The binder covers a patch of strands and loops on UPF0102 protein KBB85_00630, a target from the Patescibacteria group. The surface mixes exposed hydrophobic side chains with glutamines and positively charged residues. The binder is an antibody Fv, and every structure and verdict on binding below comes from computation, with nothing measured in the lab.

Target sequence, possibly one domain of the protein: MKSGSQKPKNKPKDRRRIEAGRLGEEEAAAFLITQGFRVVAKNWRCRLGEIDLIIKKDQEIRFVEVKFRKTHSFGYPEASVTRKKLSHLQAAAEIWLRQQLIIPPRYQFDVVAISLLTPQTPLQIEWIQGV

Starting Fv: VH: QVQLQQWGAGLLKPSETLSLTCGVYGESVSNHAWSWVRQPPGKRLEWIGEIIPGASPNYHPSLKSRVTISLDMSKNQFSLNLTSVTAADTAVYFCARLFLYPHGVLDPWGQGTLVTVSS VL: DIQMTQSPSFVSASVGDRVTITCRASQGISKYLAWYQQKPGKAPKLVIYAASNLHSGVPSRFSGSGSGTEFTLTISSLQPEDFATYYCQHRDSYISFGQGTKLEIK

Predicted structure:
Amino acid sequence: MKSGSQKPKNKPKDRRRIEAGRLGEEEAAAFLITQGFRVVAKNWRCRLGEIDLIIKKDQEIRFVEVKFRKTHSFGYPEASVTRKKLSHLQAAAEIWLRQQLIIPPRYQFDVVAISLLTPQTPLQIEWIQGV
Amino acid sequence: QVQLQQWGAGLLKPSETLSLTCGVYGESVSNHAWSWVRQPPGKRLEWIGEIIPGASPNYHPSLKSRVTISLDMSKNQFSLNLTSVTAADTAVYFCARLFLYPHGVLDPWGQGTLVTVSS
Amino acid sequence: DIQMTQSPSFVSASVGDRVTITCRASQGISKYLAWYQQKPGKAPKLVIYAASNLHSGVPSRFSGSGSGTEFTLTISSLQPEDFATYYCQHRDSYISFGQGTKLEIK
């Protein structure tokens, strides 16, 4: 299998995945804003991991993992967040929390899954609060 | 404790490029947002722009076409480039760490660098 | 753009006085306002964030209040080290500063 052990020079597929991920993150951010949240960070990185979105409403913080699927079929994202992925998200969140002016009194980890059923339908968004 | 130290050339001719660097000590540059602010002599503080690691930089609209803010992860620094300077760009330039919670707040600041653009 | 307007532009006061400085936002900004102190030749220092929260190391004679469009910074008993210029600041899409209030010794 060439993709697992080779350094392919073909950028179109990799760029397409990156662009789909960015599209999903922008749609997730827009949705969360309609729910009364403000985005405080996107693609926040530290040595221990990365957080797709950090959002705020009043004194509450949500650390959000965004999933984007381009297929017309669904798998809901609850089962797709691995223990290892959650562990990295938690480690990154701890760093972010300690670096703020005050430690937020409430925070949790959420997943937003975005799917496109057909080109003519609105994006389907599922927001799983608390993982 | 995070400390910021700035450096760069302080005397420029019109049309040159202003280039300043801010060194970050006591913390990784990858962990926070960072900002540049300037203060023309006798005038108010003027925000130039910010960079959040992993996101596109955000610049004041009046400067957007001439400004670049960059991170250097390997040196733990961030920088400001401002092209095509004129006398109107004469100011003290400050770097600062940007907190995002509970809201956008700058702390700490660098010591400042006076940049003079000759007429 | 959200504009921040301070008043007064200038205060002359004596040690021991109570001083109040006002910042007005052109639109509602909830409690998302910071105050900075700047002495000549120095960088600004954070005094108050979120309208009323004292930053670490700031003396308790400083207090802040306000919400929406009207905010105040109060120094209850002026000390010699408090003579400086004070700026309010808000961040939305961009960071905006007030024009400053210079507090001078009478």

Binder residues carry H: or L: for the heavy or light chain, and unprefixed residues belong to the target. Numbering runs sequentially along each chain, without an antibody scheme. Each candidate is built on and compared with the template, meaning the best design so far.

At the outset, CDR-H3 lies against Val40, Lys56, Gln59, Ile61 and the stretch from Gln100 to Pro104. CDR-H1 meets Trp44 and Gln99, L:Tyr49 rests on Leu101 and Ile102, and L:Asp92 forms a salt bridge with Arg38.

## Candidate 1: H:Tyr101

The mutation is histidine in place of H:Tyr101, a CDR-H3 residue that hydrogen-bonds to the Gln59 backbone and packs against Gln59, Ile61, Gln100, Ile102 and Pro104. The candidate ranks far lower, and no reliable binding pose emerges. Histidine is shorter and more polar, so it probably cannot both cover the hydrophobic surface and reach that backbone.

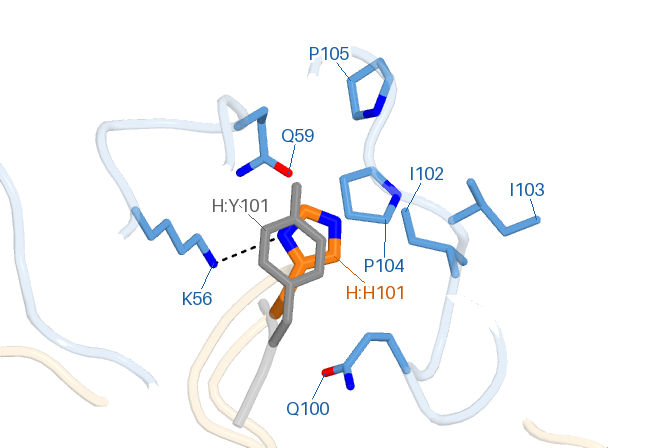
Histidine in place of H:Tyr101 near Lys56, Gln59, Ile102 and Pro104, with the old side chain gray, the new one orange and target residues blue. Here and below, any dashes link polar atoms that lie close in one sampled model; some don't hold up in repeat predictions, and the text doesn't count them.

## Candidate 2: H:Phe99

Tyrosine goes in place of H:Phe99, whose ring sits against Gln100 and Leu101 from CDR-H3. The predicted effect is neutral, so the template stays. Tyrosine keeps those contacts and adds Gln99, while H:Tyr101 gains a backbone-to-backbone hydrogen bond with Leu101. There seems to be room for the hydroxyl, but little reward for it.

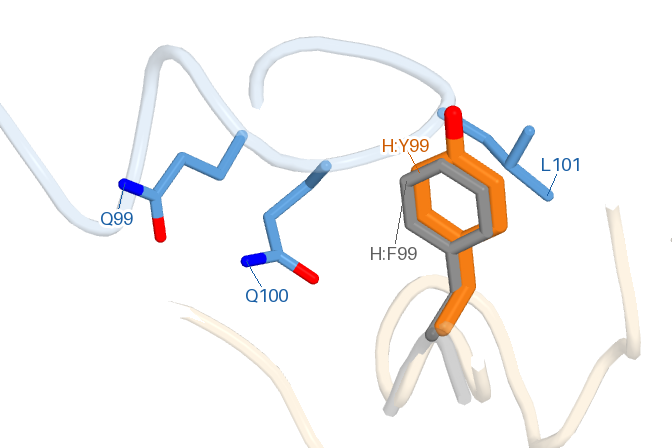
Tyrosine in place of H:Phe99, beside Gln99, Gln100 and Leu101.

## Candidate 3: H:Gly54 and H:Ala55

CDR-H2 receives aspartate in place of H:Gly54 and glutamate in place of H:Ala55. Both original residues only graze Lys42, and the glycine also brushes Asn43. The pair is expected to enhance affinity, and this becomes the template. H:Asp54 hydrogen-bonds to Asn43, and H:Glu55 lies against Lys42. Acidic side chains plausibly suit a region bearing Lys42 and Arg45, though this comparison cannot divide the credit.

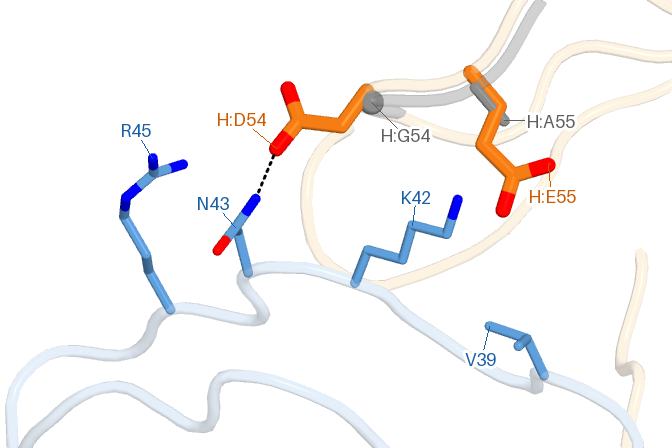
Aspartate and glutamate in place of H:Gly54 and H:Ala55 near Lys42, Asn43 and Arg45, with the old binder laid onto the new pose.

## Candidate 4: H:His103

Next is arginine in place of H:His103, a CDR-H3 residue in marginal contact with Lys56. This is a much poorer predicted binder, with no trustworthy pose. A long, positive side chain may be repelled by Lys56 and nearby Arg38, or it may disturb the loop's shape.

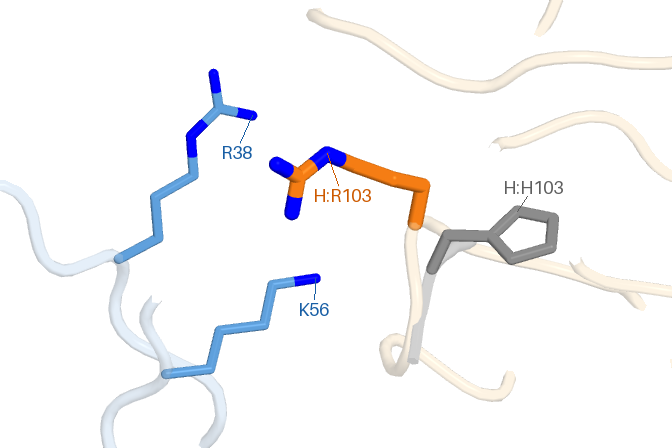
Arginine in place of H:His103, laid onto the template's pose near Arg38 and Lys56.

## Candidate 5: H:Leu100 and L:Asn53

Phenylalanine goes in place of both H:Leu100 and L:Asn53. The CDR-H3 leucine rests on Val40 and hydrogen-bonds to Lys56 through its backbone, while the CDR-L2 asparagine hardly reaches Ile102. The predicted effect is strongly negative, and the Fv cannot be placed with confidence. A rigid ring may fit poorly against Val40, but either mutation could be responsible.

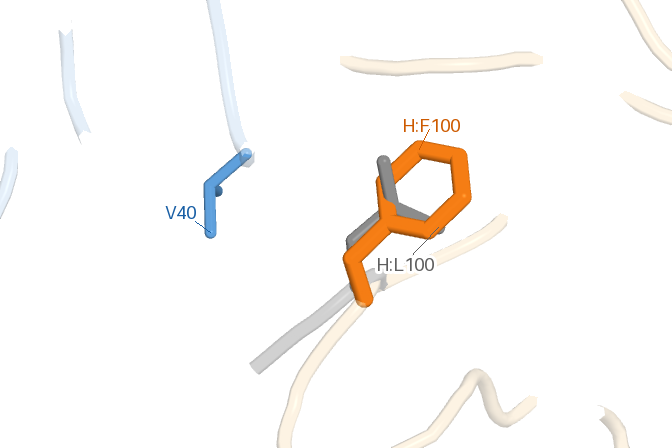
Phenylalanine in place of H:Leu100, laid onto the template's pose beside Val40.

## Candidate 6: H:Val105

This candidate has histidine in place of H:Val105, which leans on Leu101 from CDR-H3. It is expected to reduce affinity sharply and yields no dependable pose. A bulkier, polar ring is probably a poor partner for the leucine, and it could also crowd the rest of the loop.

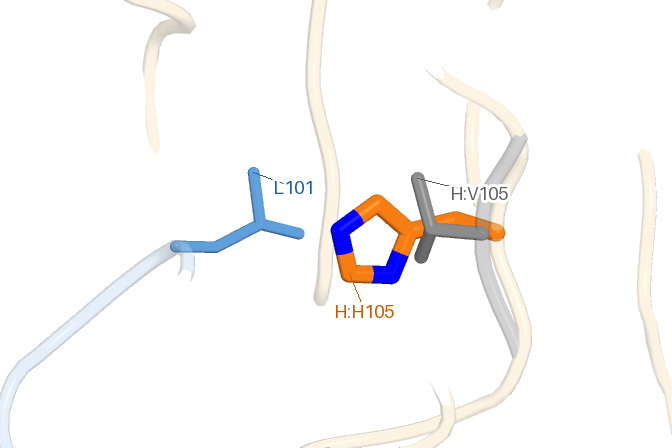
Histidine in place of H:Val105, laid onto the template's pose beside Leu101.

## Candidate 7: H:Phe99

Here valine stands in place of H:Phe99, which contacts Gln100 and Leu101. The result ranks far below the template. Valine still meets Leu101 but loses Gln100, and H:Asn31 gains packing against Trp44. The small side chain may leave too much space unfilled, although the contacts alone hardly account for so large a drop.

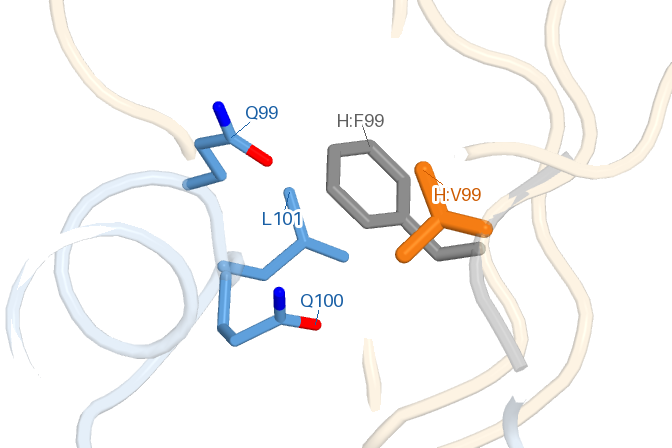
Valine in place of H:Phe99, with Gln99, Gln100 and Leu101.

## Candidate 8: H:Tyr101

Serine is tried in place of H:Tyr101. In the current template, the tyrosine nestles among Lys56, Gln59, Ile61, Trp96, Ile102 and Pro104 and hydrogen-bonds to the Gln59 backbone. Predicted affinity is greatly reduced, and the pose becomes uncertain. Serine keeps a hydroxyl, but presumably lacks the length to deliver it and the surface to fill the site.

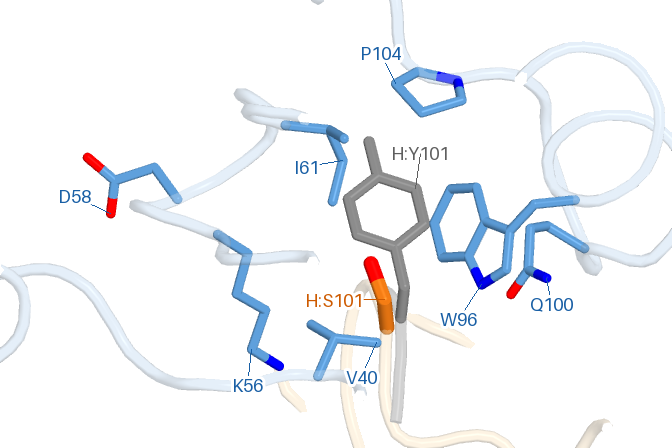
Serine in place of H:Tyr101, laid onto the template's pose near Lys56, Ile61, Trp96 and Pro104.

## Candidate 9: H:Ser30 and H:Glu55

The mutations are lysine in place of H:Ser30, which skims Trp44 and Arg45 from CDR-H1, and glutamine in place of H:Glu55, which lies against Lys42. Together they give a poorer predicted binder. H:Lys30 now packs against Arg45, and H:Gln55 stays on Lys42. Both mutations make the binder more positive opposite basic residues, a likely cost that cannot be assigned to either alone.

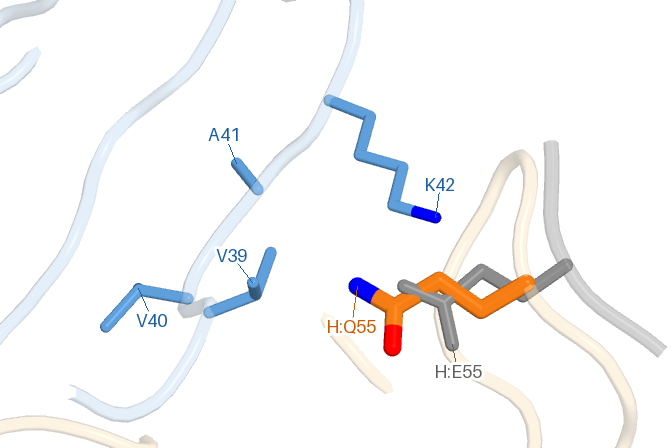
Glutamine in place of H:Glu55, beside Val39, Val40, Ala41 and Lys42.

## Candidate 10: H:Asp54

Serine goes in place of H:Asp54, the hydrogen-bonding partner of Asn43. The predicted effect is negative. Serine packs against Asn43 and hydrogen-bonds to its backbone and to Arg45. Elsewhere, H:Glu55 bonds to the Lys42 backbone, and H:Tyr101 gains contacts with Gln100 and Leu101. However, the backbone hydrogen bonds from H:Asn31 to Trp44 and from H:Leu100 to Lys56 disappear. Those losses, or the missing negative charge, may outweigh the new bonds.

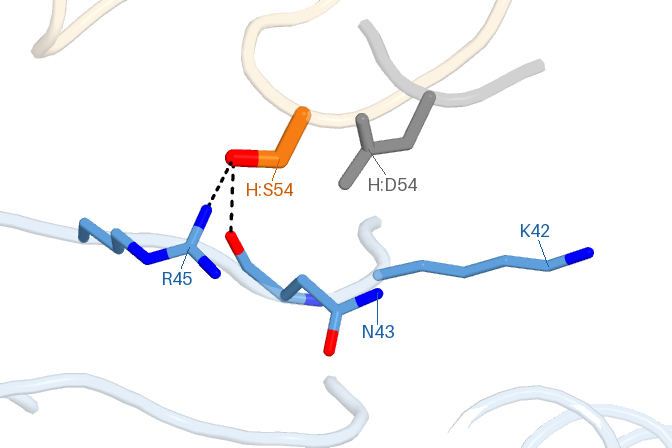
Serine in place of H:Asp54, with Lys42, Asn43 and Arg45.

## Candidate 11: H:Tyr101

Now glycine is put in place of H:Tyr101, removing the side chain that spans Lys56, Gln59, Ile61, Trp96, Ile102 and Pro104. It ranks far lower and has no credible pose. Glycine offers nothing to pack and may loosen the loop. Taken with histidine and serine, this suggests that the large aromatic side chain anchors the interface.

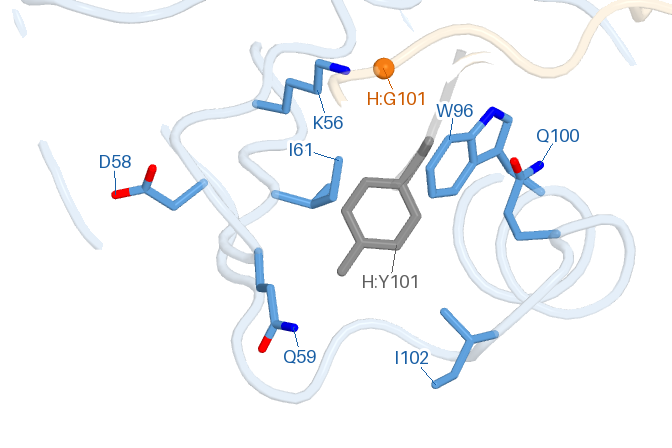
Glycine in place of H:Tyr101, laid onto the template's pose near Gln59, Ile61, Trp96 and Ile102.

## Candidate 12: H:Pro53 and L:Asn53

This pair is tyrosine in place of H:Pro53 and leucine in place of L:Asn53, residues that only brush Lys42 and Ile102, respectively. Predicted affinity is essentially unchanged, and neither mutation is kept. H:Tyr53 packs against Lys42 and hydrogen-bonds to its backbone, while L:Leu53 remains at the fringe of Ile102. In addition, H:Glu55 forms a salt bridge with Lys42, H:Glu27 bonds to Gln99, and H:Asn31 settles against Trp44. The contacts do not explain why these additions bring no benefit.

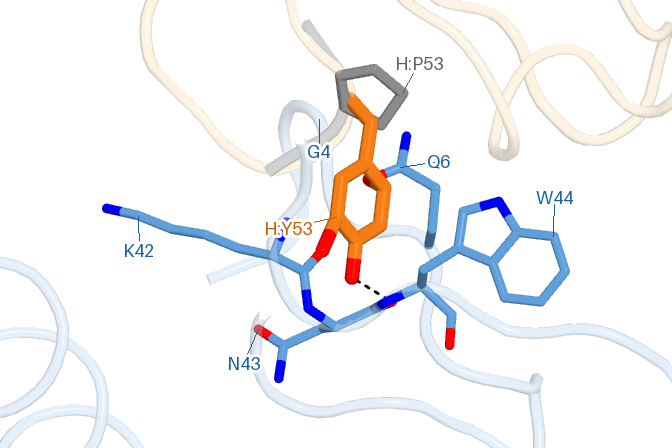
Tyrosine in place of H:Pro53, near Lys42, Asn43 and Trp44.

## Candidate 13: H:Ile52

The mutation is threonine in place of H:Ile52, a CDR-H2 residue with no consistent target contact. This is a better predicted binder and takes over as the template. Threonine only grazes Arg38 and Val39, but the pose shifts. H:Ser30 now hydrogen-bonds to the Lys42 backbone, and H:Asn31 trades its backbone bond to Trp44 for packing. H:His32 leaves Gln99, and H:Glu55 leaves Lys42. The gain is probably indirect, with the smaller, more polar residue letting the heavy chain settle differently.

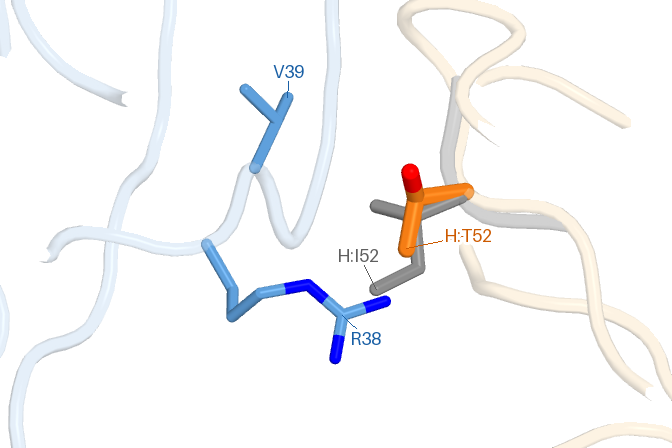
Threonine in place of H:Ile52 near Arg38 and Val39, with the old binder laid onto the new pose.

## Candidate 14: H:Phe99

Isoleucine goes in place of H:Phe99, which in the shifted pose packs only against Leu101. The mutation is expected to enhance affinity and is carried forward. Isoleucine keeps that contact, while H:Tyr101 loses Ile102 and H:Val105 loses Leu101, so the contacts offer no clear explanation. Isoleucine may match Leu101 well while supplying bulk that valine lacks. Valine was tried in the earlier pose, however, so size may not be the only difference.

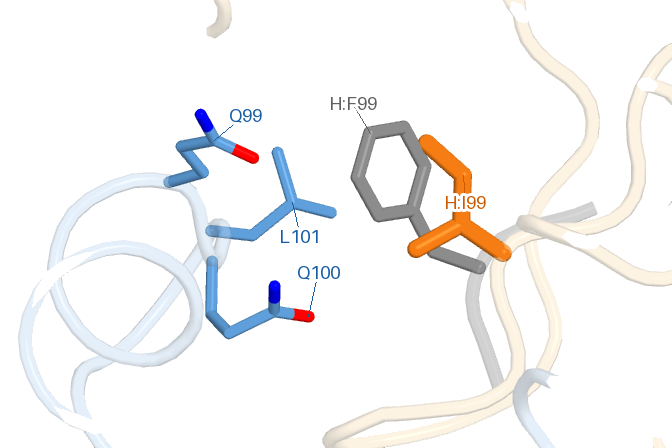
Isoleucine in place of H:Phe99, with Gln99, Gln100 and Leu101.

## Candidate 15: H:His32 and H:Asp54

Tyrosine goes in place of H:His32, now at the edge of Val40, and methionine in place of H:Asp54, now against Val39. The predicted effect is strongly negative, with no convincing pose, and the template stays. Losing the aspartate could matter, as the serine variant suggests, but the larger ring in CDR-H1 might equally crowd the interface.

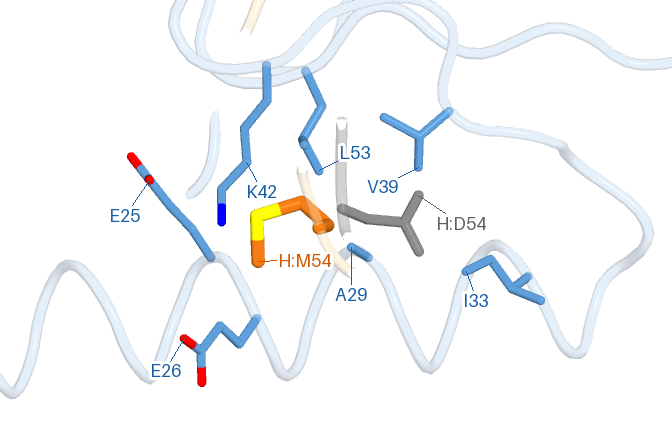
Methionine in place of H:Asp54, laid onto the template's pose near Ala29, Ile33, Val39 and Lys42.

## The resulting design

Candidate 14 is the best overall. It carries H:Thr52, H:Asp54, H:Glu55 and H:Ile99, ranks far higher than the starting Fv, and has a confidently predicted interface.

Final sequence: VH: QVQLQQWGAGLLKPSETLSLTCGVYGESVSNHAWSWVRQPPGKRLEWIGEITPDESPNYHPSLKSRVTISLDMSKNQFSLNLTSVTAADTAVYFCARLILYPHGVLDPWGQGTLVTVSS VL: DIQMTQSPSFVSASVGDRVTITCRASQGISKYLAWYQQKPGKAPKLVIYAASNLHSGVPSRFSGSGSGTEFTLTISSLQPEDFATYYCQHRDSYISFGQGTKLEIK

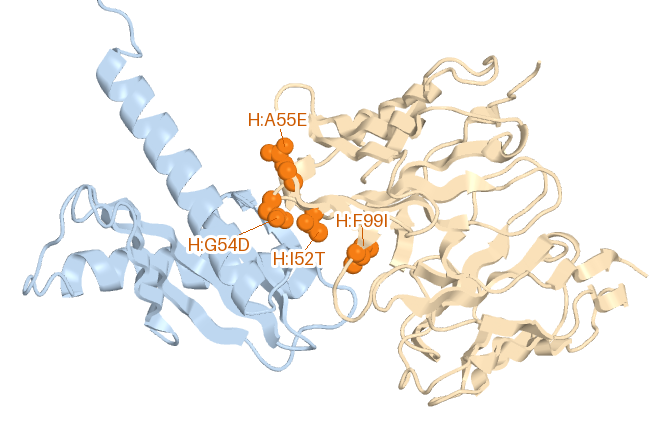
The whole final complex, with the target pale blue, the binder pale orange and side chains that differ from the start as orange spheres.

## What this target wants

The predictions favor an interface centered on CDR-H3. Keep tyrosine at H:101, where it lies against Lys56, Gln59, Ile61 and Pro104. Around it, hydrophobic side chains meet hydrophobic partners: H:Ile99 on Leu101, H:Leu100 on Val40 and H:Pro102 on Ile102. L:Tyr49 adds packing against Leu101 and Ile102 and a hydrogen bond to the Leu101 backbone.

Along the strand from Val39 to Lys42, the models favor threonine over isoleucine at H:52, apparently for the pose it allows. In that pose, H:Ser30 bonds to the Lys42 backbone, H:Asn31 rests on Trp44, and H:Pro53 covers Val39, Val40 and Ala41. Aspartate at H:54 and glutamate at H:55 are favored as a pair, though that preference comes from before the shift.

The predictions argue against shrinking H:Tyr101, against valine at H:99 and against histidine at H:105. Added positive charge facing this basic surface also fares poorly, and L:Arg91 already sits close to Arg38. Extra hydrogen bonds are no guarantee either, since several candidates gain them without ranking higher.